Nanobody swaps against prophage pi2 protein 40

The target is prophage pi2 protein 40, or one domain of it: MEKTIIIDGKQVRLKGTAATVKKYKAQFRRDLFADMFGLGIISPITPQDGSQPTIDLANADLSKVDFEVIYDLVWLYAKTANPEIADPITWLDGFDEFPISEIIPEIMDLIQSTMGAKKK

The starting binder is a nanobody: QVQLVESGGGLVQAGGSLRLSCAASGFDDNVAFIAWFRRAPGKEREFVAAILWSGDSAFYTDSVKGRFTISRDHAKNTVSLQMNSLRPEDTAVYYCAAIAEADVPYIFEIYWGQGTRVTVSA

Backbone model:
């Protein structure tokens, strides 16, 4: 999956592949699913009325999210789309603003694809 | 519908091993992955390990790497968690969960098992 989003007025190409999870581990020495579950990005919601528990990527509780994982994940998607971008810190230094709360909704489809779900 | 039944919990001394099993039934092709979570007394549920339903990739939280192994038996539709070198801090109720794509964009449905208790004594 590929898309382009706007961050700090700049066009940023993003790409996710079947290799995304392995690339995350190779680059950051961390497990992406562990980071996503442990840092609240994928947070189960259990309704009090007894309806089906869900993970809702569009309504994640951002107060529980460690933004470091989002910076790293967005960079990984950007690096996958454009192998010429710099290392994560140097690349982030190129932005005056990196508004995580605005970026998360724009990458929901990439995150859903990375979780390995089949689309019908 | 999707049903998950955990087994294999119990009492074990520190340094010992346990193997948890999750028998899964009622799946169709919308399951993305199976995961183990745990809840220690007084704490929130935390991720332990996951395995992609369509492949062989397994993922672990840092505190269990090198000690726990998640695996899948495709013939029996069971997911196992081999827990070695157990520590008192591994004491928790362990839950199996199936995470499946819903018909609504960005929504995944979670099917929880009832949990199996693991107690690791010093």
């Amino acid at each position: 999956m590929e898309k382009t989003i706007i961050i700090d007025g700049k066009q940023v190409r993003l790409k996710g592949t079947a290799a995304t999870v392995k690339k995350y581990k190779a680059q950051f020495r961390r497990d992406l699913f562990a980071d996503m579950f442990g840092l609240g990005i994928i947070s189960p919601i259990t309704p009090q009325d007894g309806s089906q528990p869900t993970i809702d990527l569009a309504n994640a509780d951002l107060s529980k999210v460690d933004f470091e994982v989002i910076y790293d994940l967005v960079w990984l998607y950007a690096k996958t789309a454009n192998p010429e971008i710099a290392d994560p810190i140097t690349w982030l230094d190129g932005f005056d603003e990196f508004p995580i709360s605005e970026i998360i909704p724009e990458i929901m489809d990439l995150i859903q694809s990375t979780m390995g779900a089949k689309k019908k | 519908q999707v049903q998950l039944v955990e087994s294999g919990g119990g009492l074990v001394q520190a340094g010992g091993s346990l193997r948890l099993s999750c028998a899964a039934s009622g799946f169709d092709d919308n399951v993305a992955f199976i995961a183990w979570f745990r809840r220690a007394p007084g704490k929130e549920r935390e991720f332990v390990a996951a395995i992609l339903w369509s492949g062989d990739s397994a993922f672990y939280t840092d505190s269990v790497k090198g000690r726990f192994t998640i695996s899948r038996d495709h013939a029996k539709n069971t997911v196992s968690l081999q827990m070695n070198s157990l520590r008192p801090e591994d004491t928790a109720v362990y839950y199996c969960a199936a995470i499946a794509e819903a018909d609504v964009p960005y929504i995944f449905e979670i099917y929880w098992g009832q949990g199996t208790r693991v107690t690791v004594s010093a």

Numbering runs sequentially along each chain and follows no antibody scheme. Every structure and outcome here is computed, and none is measured.

The site on the target includes a short strand, Thr54 to Asp56, with loop residues Pro44, Gln52, Pro53, Leu57 and Ala58. A mostly helical region supplies Val21, Lys25, Asp31, Phe33, Ala34 and Phe37. Further along, helical Met108, Asp109, Gln112 and Met115 lead into a tail that includes Gly116 to Lys119.

Each variant is made from the incumbent, the best design so far, and compared with it. The first incumbent is the starting nanobody, which cannot be placed reliably on the target.

1. What is the net effect on binding when the incumbent is altered to give the Y106T variant? Result: A predicted net loss. The swap replaces a large aromatic side chain in the binder's CDR3 loop with a small, branched, polar one. Neither design has a dependable pose, so contacts cannot explain the loss.

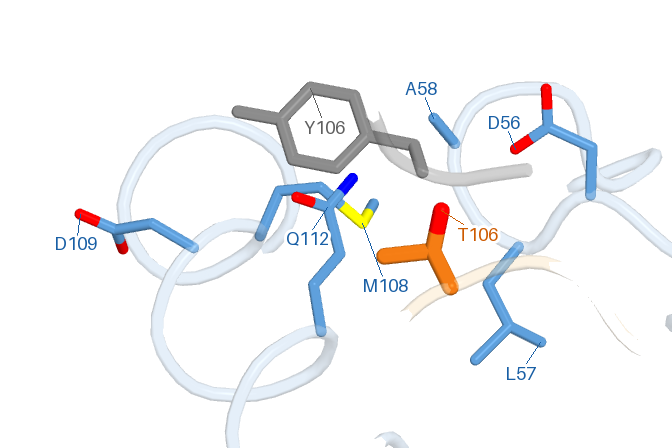
Y106T is shown near target Leu57, Met108 and Asp109, with the old side chain gray, the new one orange and target residues blue. Here and below, any dashes link polar atoms that lie close in one sampled model; the text follows the consensus of the predictions, so the two can differ.

2. Can you predict the outcome of F33L+I99L+I107L on complex formation? Result: Complex formation is predicted to be disfavoured. Leucine replaces a ring in CDR1 and shifts the side-chain branching at two CDR3 positions, keeping all three hydrophobic. The binder still has no clear placement, and no single swap can be blamed.

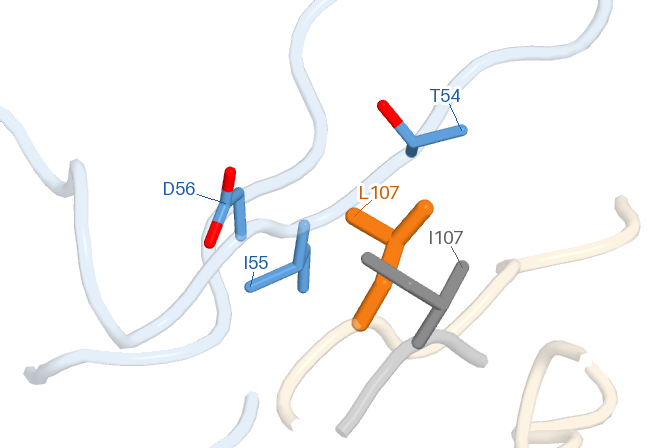
I107L is shown with target Thr54, Ile55 and Asp56.

3. How would you describe the impact of A32V+F33M+E109N on binding? Result: Most likely positive, by prediction, and this variant becomes the incumbent. A credible pose now emerges. In CDR1, Val32 rests against target Met115 and Ala117, and Met33 meets target Phe33. In CDR3, Asn109 lies against target Gln52. Valine adds nonpolar surface, methionine can flex around a ring, and asparagine removes a negative charge. Any of these might help, but their effects are not separated.

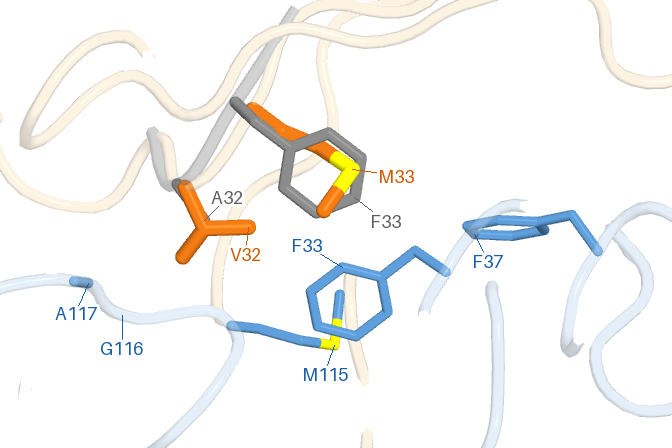
F33M and A32V are shown with target Phe33, Phe37, Met115 and Ala117.

4. What is the net effect on binding of I110V? Result: A predicted net gain, and the swap is carried forward. Like the isoleucine before it, CDR3 Val110 touches target Pro44, Pro53, Thr54 and Ile55, while its backbone hydrogen-bonds to target Gln52 and the backbone of Pro53. The smaller side chain may sit more comfortably, but the unchanged contacts do not account for the gain.

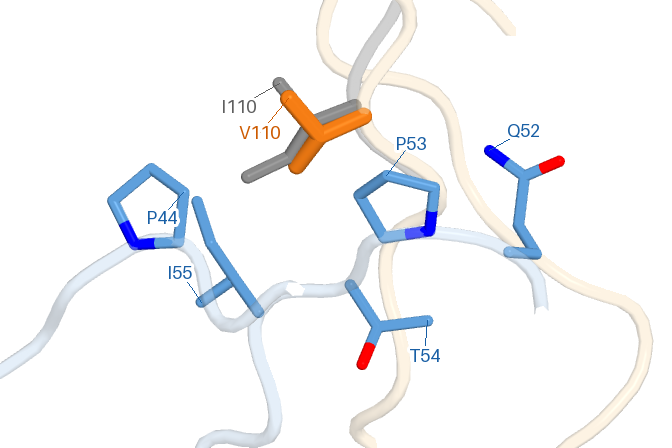
I110V is shown with target Pro44 and Gln52 through Ile55.

5. What outcome would you predict for D56S+F59W+Y111V on complex formation? Result: Complex formation is predicted to be strongly disfavoured. In the incumbent, CDR2 Asp56 has no lasting contact, CDR2 Phe59 lies against target Val21, Asp31 and Phe33, and CDR3 Tyr111 leans on target Gln52. With a charge removed, one ring enlarged and another lost, the variant can no longer be placed reliably, leaving the cause unresolved.

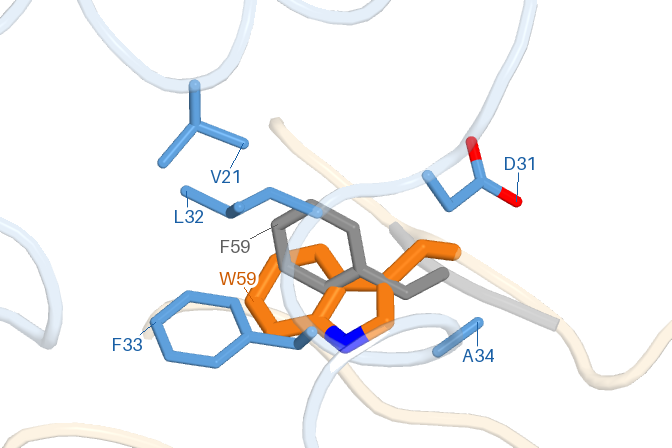
F59W is shown with target Val21, Asp31 and Phe33.

6. How would you describe the impact of F59W alone on binding? Result: Negative, the prediction suggests. Binder Trp59 keeps the contacts with target Asp31 and Phe33 but loses Val21, while binder Tyr106 picks up target Ala58. The larger ring probably fits this spot less well. The loss is milder than in the previous variant, which suggests that D56S, Y111V or both add to the damage there.

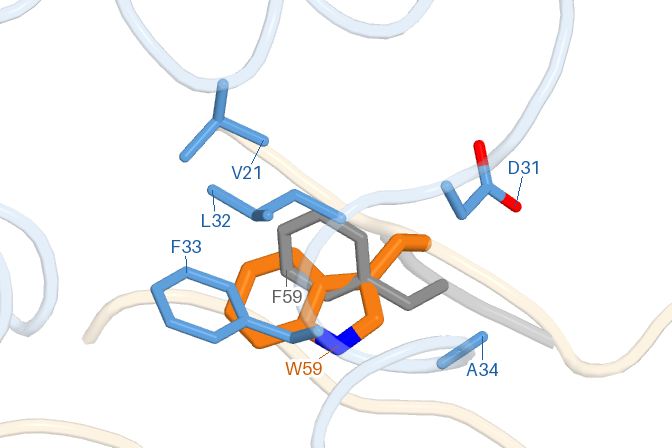
F59W is shown beside target Val21 and Asp31 through Ala34.

7. What is the net effect on binding of moving to the N30T variant? Result: Essentially no net effect is predicted, and the incumbent stays. Neither small polar residue at this CDR1 position touches the target consistently. Elsewhere, binder Leu52 gains target Phe33 and binder Phe108 gains target Ile55, while binder Val32 loses target Met115 and binder Val110 loses target Pro44. These shifts may offset one another.

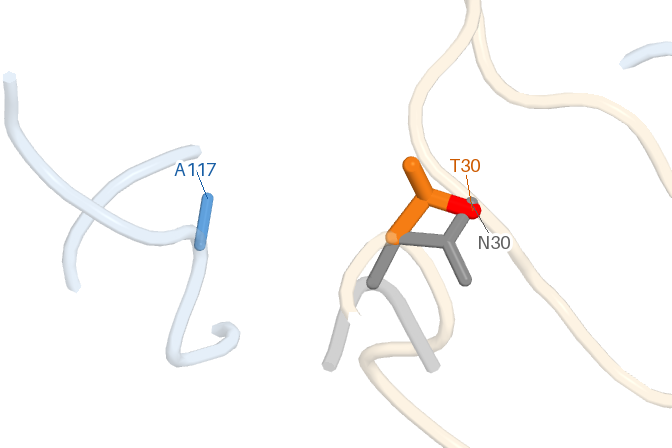
N30T is shown with target Ala117.

8. Can you predict how V31F+A58S+V110I affects complex formation? Result: It is predicted to be disfavoured. CDR1 position 31 finds no steady partner even as phenylalanine, and CDR2 Ser58 loses alanine's glancing contact with target Asp31. Binder Ile110 makes the same contacts as valine, and binder Leu52 gains target Phe33. Undoing the helpful I110V swap plausibly contributes, though the other two swaps may also matter.

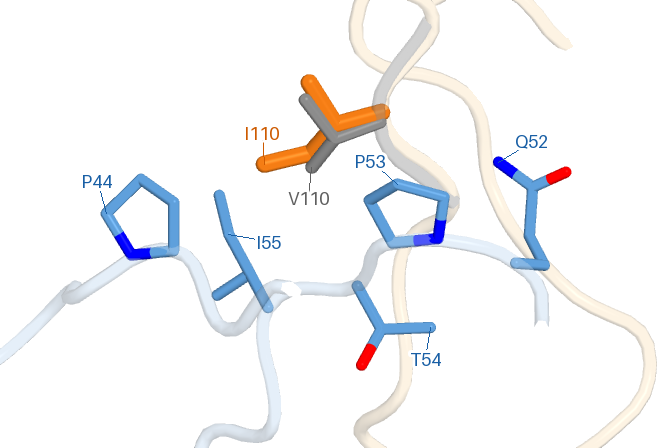
V110I is shown with target Pro44, Pro53, Thr54 and Ile55.

9. How would you describe the impact of F59H on binding? Result: Positive, according to the prediction, and this is the new incumbent. Binder His59 gives up target Val21 but stays against Asp31 and Phe33, and it now hydrogen-bonds to that aspartate. A compact ring with a polar nitrogen seems to suit a spot where an acid adjoins an aromatic residue. Neither phenylalanine nor tryptophan forms this bond here. Elsewhere, binder Leu52 gains target Phe33, and binder Glu101 gains a hydrogen bond to the backbone of target Lys118. There are apparent costs too: binder Lys65 approaches the similarly charged target Lys25, and binder Val32 and Val110 lose target Met115 and Pro44, respectively.

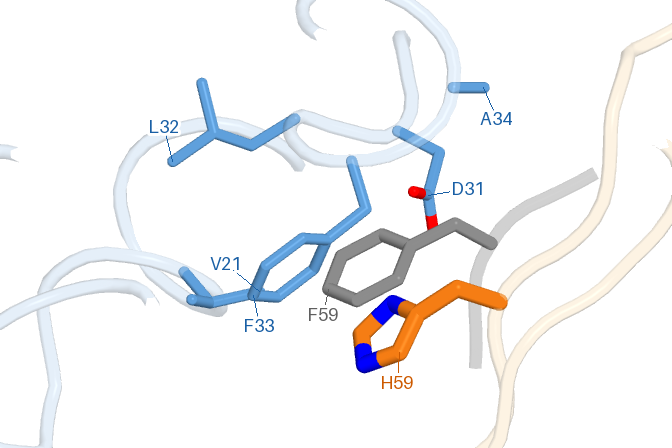
F59H is shown with target Val21, Asp31 and Phe33.

10. What is the net effect on binding when the incumbent takes on Y106G? Result: No appreciable net effect is predicted, so tyrosine stays. Glycine loses the ring's contacts with target Met108 and Asp109, but keeps the main-chain hydrogen bond with target Leu57 and adds one from its backbone to target Gln112. The new bond may compensate for the lost packing. This does not make any small residue acceptable, since threonine fares worse in the starting design.

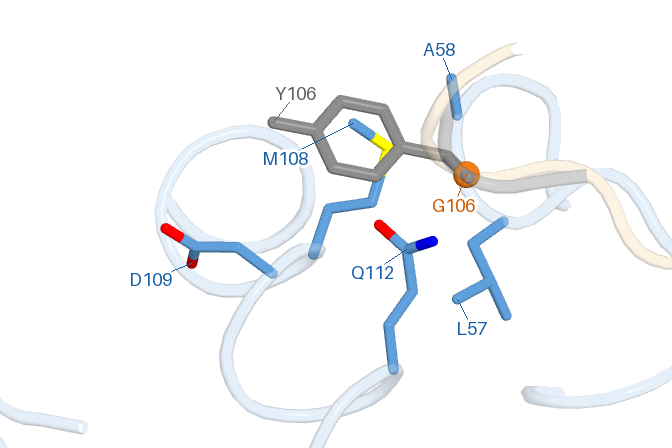
Y106G is shown with target Leu57, Met108, Asp109 and Gln112.

11. What outcome do you predict for M33Y+H59K+I99W on complex formation? Result: Complex formation is predicted to be heavily disfavoured, and no trustworthy pose remains. In the incumbent, Met33 nestles among target Phe33, Phe37 and Met115, CDR3 Ile99 touches target Phe37 and Ile55, and binder His59 bonds to target Asp31. Bulky rings may crowd the hydrophobic patch, and lysine may be a poor substitute for histidine despite the nearby acid. The individual effects are unknown.

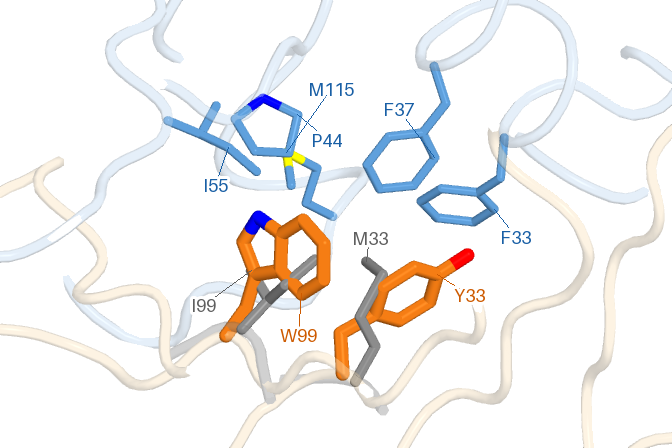
M33Y and I99W are shown near target Phe33, Phe37, Ile55 and Met115, with the variant overlaid on the earlier design's pose.

12. How would you describe the impact of E101Y on binding? Result: Strongly negative, as modelled. CDR3 Glu101 lies against target Ala117 and hydrogen-bonds to the backbone of target Lys118 and Lys119. Tyrosine merely rests against Lys118, and binder Val32 also loses target Gly116. A carboxylate readily accepts hydrogen bonds from backbone amides, so removing it probably loosens the hold on the target's tail.

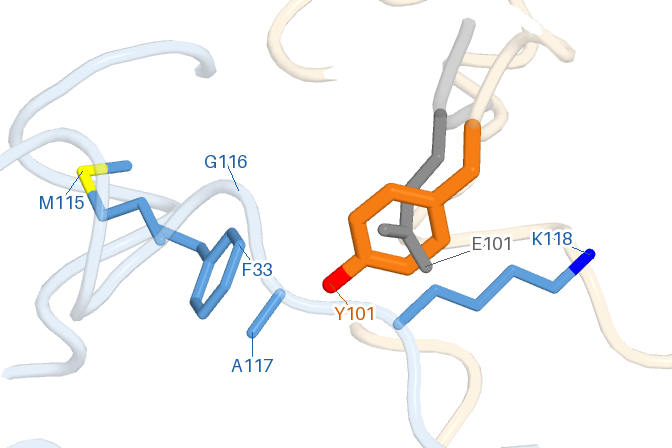
E101Y is shown near target Gly116, Ala117 and Lys118, with the old binder overlaid on the new pose.

13. What is the net effect on binding of Y111Q? Result: Little or no net effect is expected, and the swap is not kept. Binder Tyr111 leans on target Gln52, whereas glutamine only grazes it. The ring's packing therefore appears to contribute little, at least when a long polar side chain takes its place.

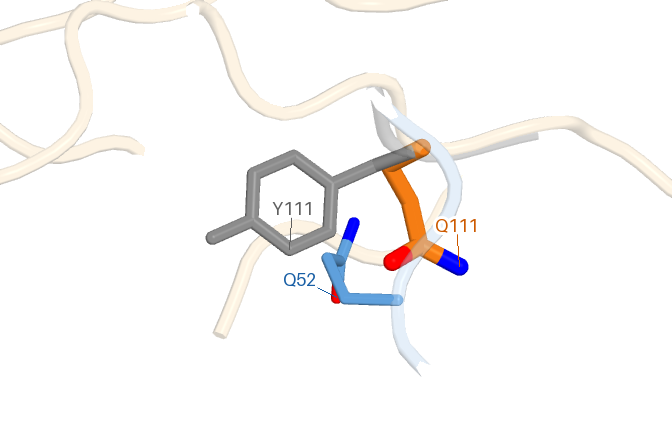
Y111Q is shown with target Gln52.

14. Can you predict the outcome of E101M on complex formation? Result: Complex formation is predicted to be strongly disfavoured. Binder Met101 touches target Gln112 and Ala117 but makes none of glutamate's hydrogen bonds to the tail. Binder Phe108 loses target Ala117, although binder Tyr106 gains target Ala58 and binder Lys65 no longer sits close to target Lys25. Methionine has roughly glutamate's reach, so this result, alongside E101Y, points to the carboxylate as the feature that matters.

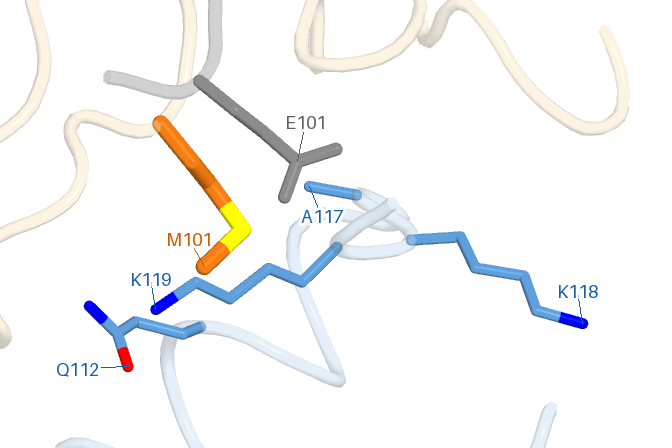
E101M is shown with target Gln112, Ala117, Lys118 and Lys119.

15. How would you describe the impact of F108L on binding? Result: Most likely negative, by prediction. CDR3 Phe108 pairs its backbone with target Ile55 while its side chain reaches target Gln112, Met115 and Ala117. Leucine keeps the backbone bond and Met115 and adds packing against Ile55, but loses Gln112 and Ala117. New contacts from binder Val32 to target Met115 and binder Tyr106 to target Ala58 do not make up the difference. The broader ring seems better at bridging the target's strand, helix and tail.

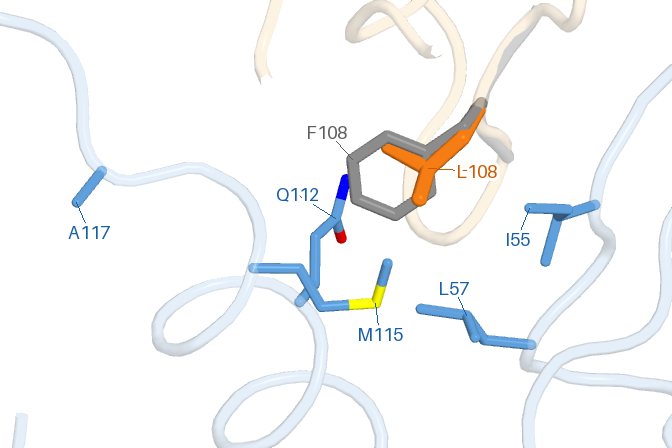
F108L is shown with target Ile55, Gln112, Met115 and Ala117.

16. What is the net effect on binding when the incumbent is altered to give E101L+Y106D+Y111H? Result: A large predicted net loss, with the binder's placement now uncertain. The swaps remove the glutamate that bonds to the target's tail, the ring against target Met108 and Asp109, and the tyrosine beside target Gln52. Losing binder Glu101 is a plausible cause given the single swaps there, and binder Asp106 might repel target Asp109, but this variant isolates neither effect.

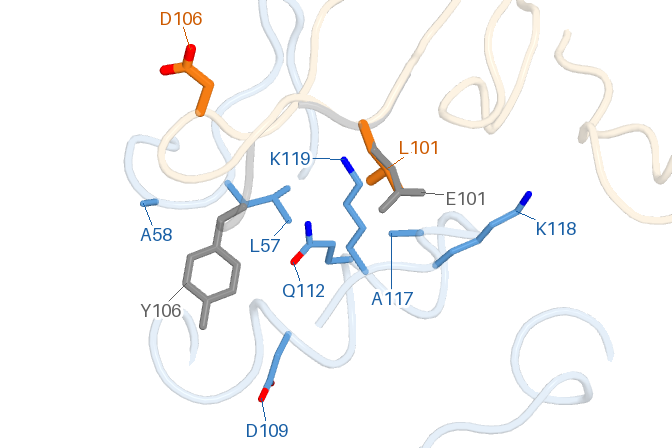
Y106D and E101L are shown near target Leu57, Asp109, Lys118 and Lys119, with the variant overlaid on the earlier design's pose.

17. What outcome would you predict for I99L on complex formation? Result: It is predicted to be disfavoured. Binder Ile99 touches target Phe37 and Ile55, whereas leucine touches target Met36 and Phe37, and the binder adopts a different pose. The two side chains are the same size, so isoleucine's branch close to the backbone may be what fits between helix and strand.

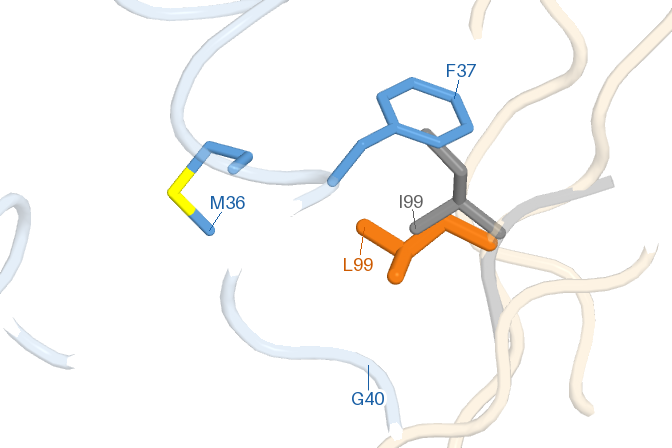
I99L is shown near target Met36, Phe37 and Gly40, with the old binder overlaid on the new pose.

18. How would you describe the impact of N109L on binding? Result: Negligible, the prediction suggests, and the incumbent stays. Both asparagine and leucine lie against target Gln52. This CDR3 position seems to accept either a polar or a nonpolar uncharged side chain of about this size.

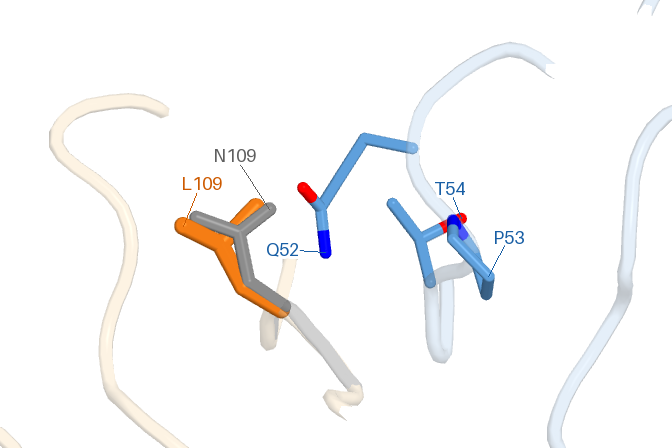
N109L is shown with target Gln52, Pro53 and Thr54.

The best design overall carries A32V+F33M+F59H+E109N+I110V. It is predicted to bind far better than the start, with moderate confidence in the modelled interface.

Its sequence is: QVQLVESGGGLVQAGGSLRLSCAASGFDDNVVMIAWFRRAPGKEREFVAAILWSGDSAHYTDSVKGRFTISRDHAKNTVSLQMNSLRPEDTAVYYCAAIAEADVPYIFNVYWGQGTRVTVSA

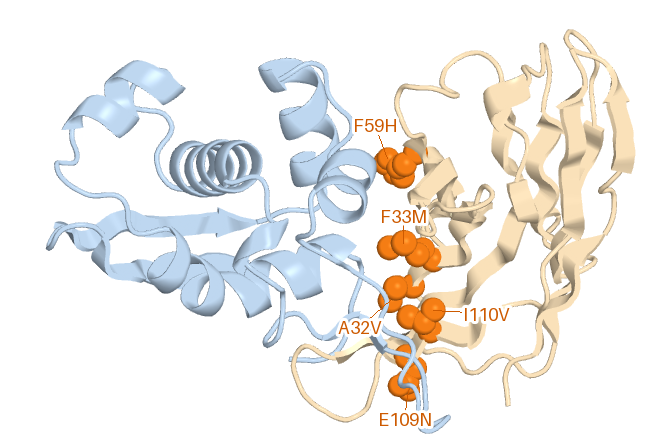
The whole final complex is shown with the target pale blue, the binder pale orange and the side chains that differ from the start as orange spheres.

What does this target want from a binder? The predictions favour a CDR3 that runs along the target's strand, with the backbones of binder positions 106, 108 and 110 bonded to target Leu57, Ile55 and Pro53. Along that stretch they prefer phenylalanine to leucine at 108 and valine to isoleucine at 110. They strongly favour glutamate at binder position 101 to hold the backbone of the target's tail, where binder Asp103 also forms a salt bridge with target Lys119.

Around target Phe33 and Phe37, the predictions favour closely fitted hydrophobic side chains, notably binder Ile99. Binder Met33 sits here too, though it and Val32 are supported only as part of a combined swap. Binder Leu52 and framework residues Phe37, Phe47 and Trp112 extend the nonpolar surface. Beside target Asp31, the preferred residue at binder position 59 is histidine, a small ring that can hydrogen-bond.

Binder positions 30, 109 and 111 tolerate the single swaps tried, and 106 tolerates glycine. The predictions argue against trading Glu101 for a hydrophobic or aromatic residue, enlarging the ring at 59, putting leucine at 99 or 108, or combining bulky rings at 33 and 99 with lysine at 59.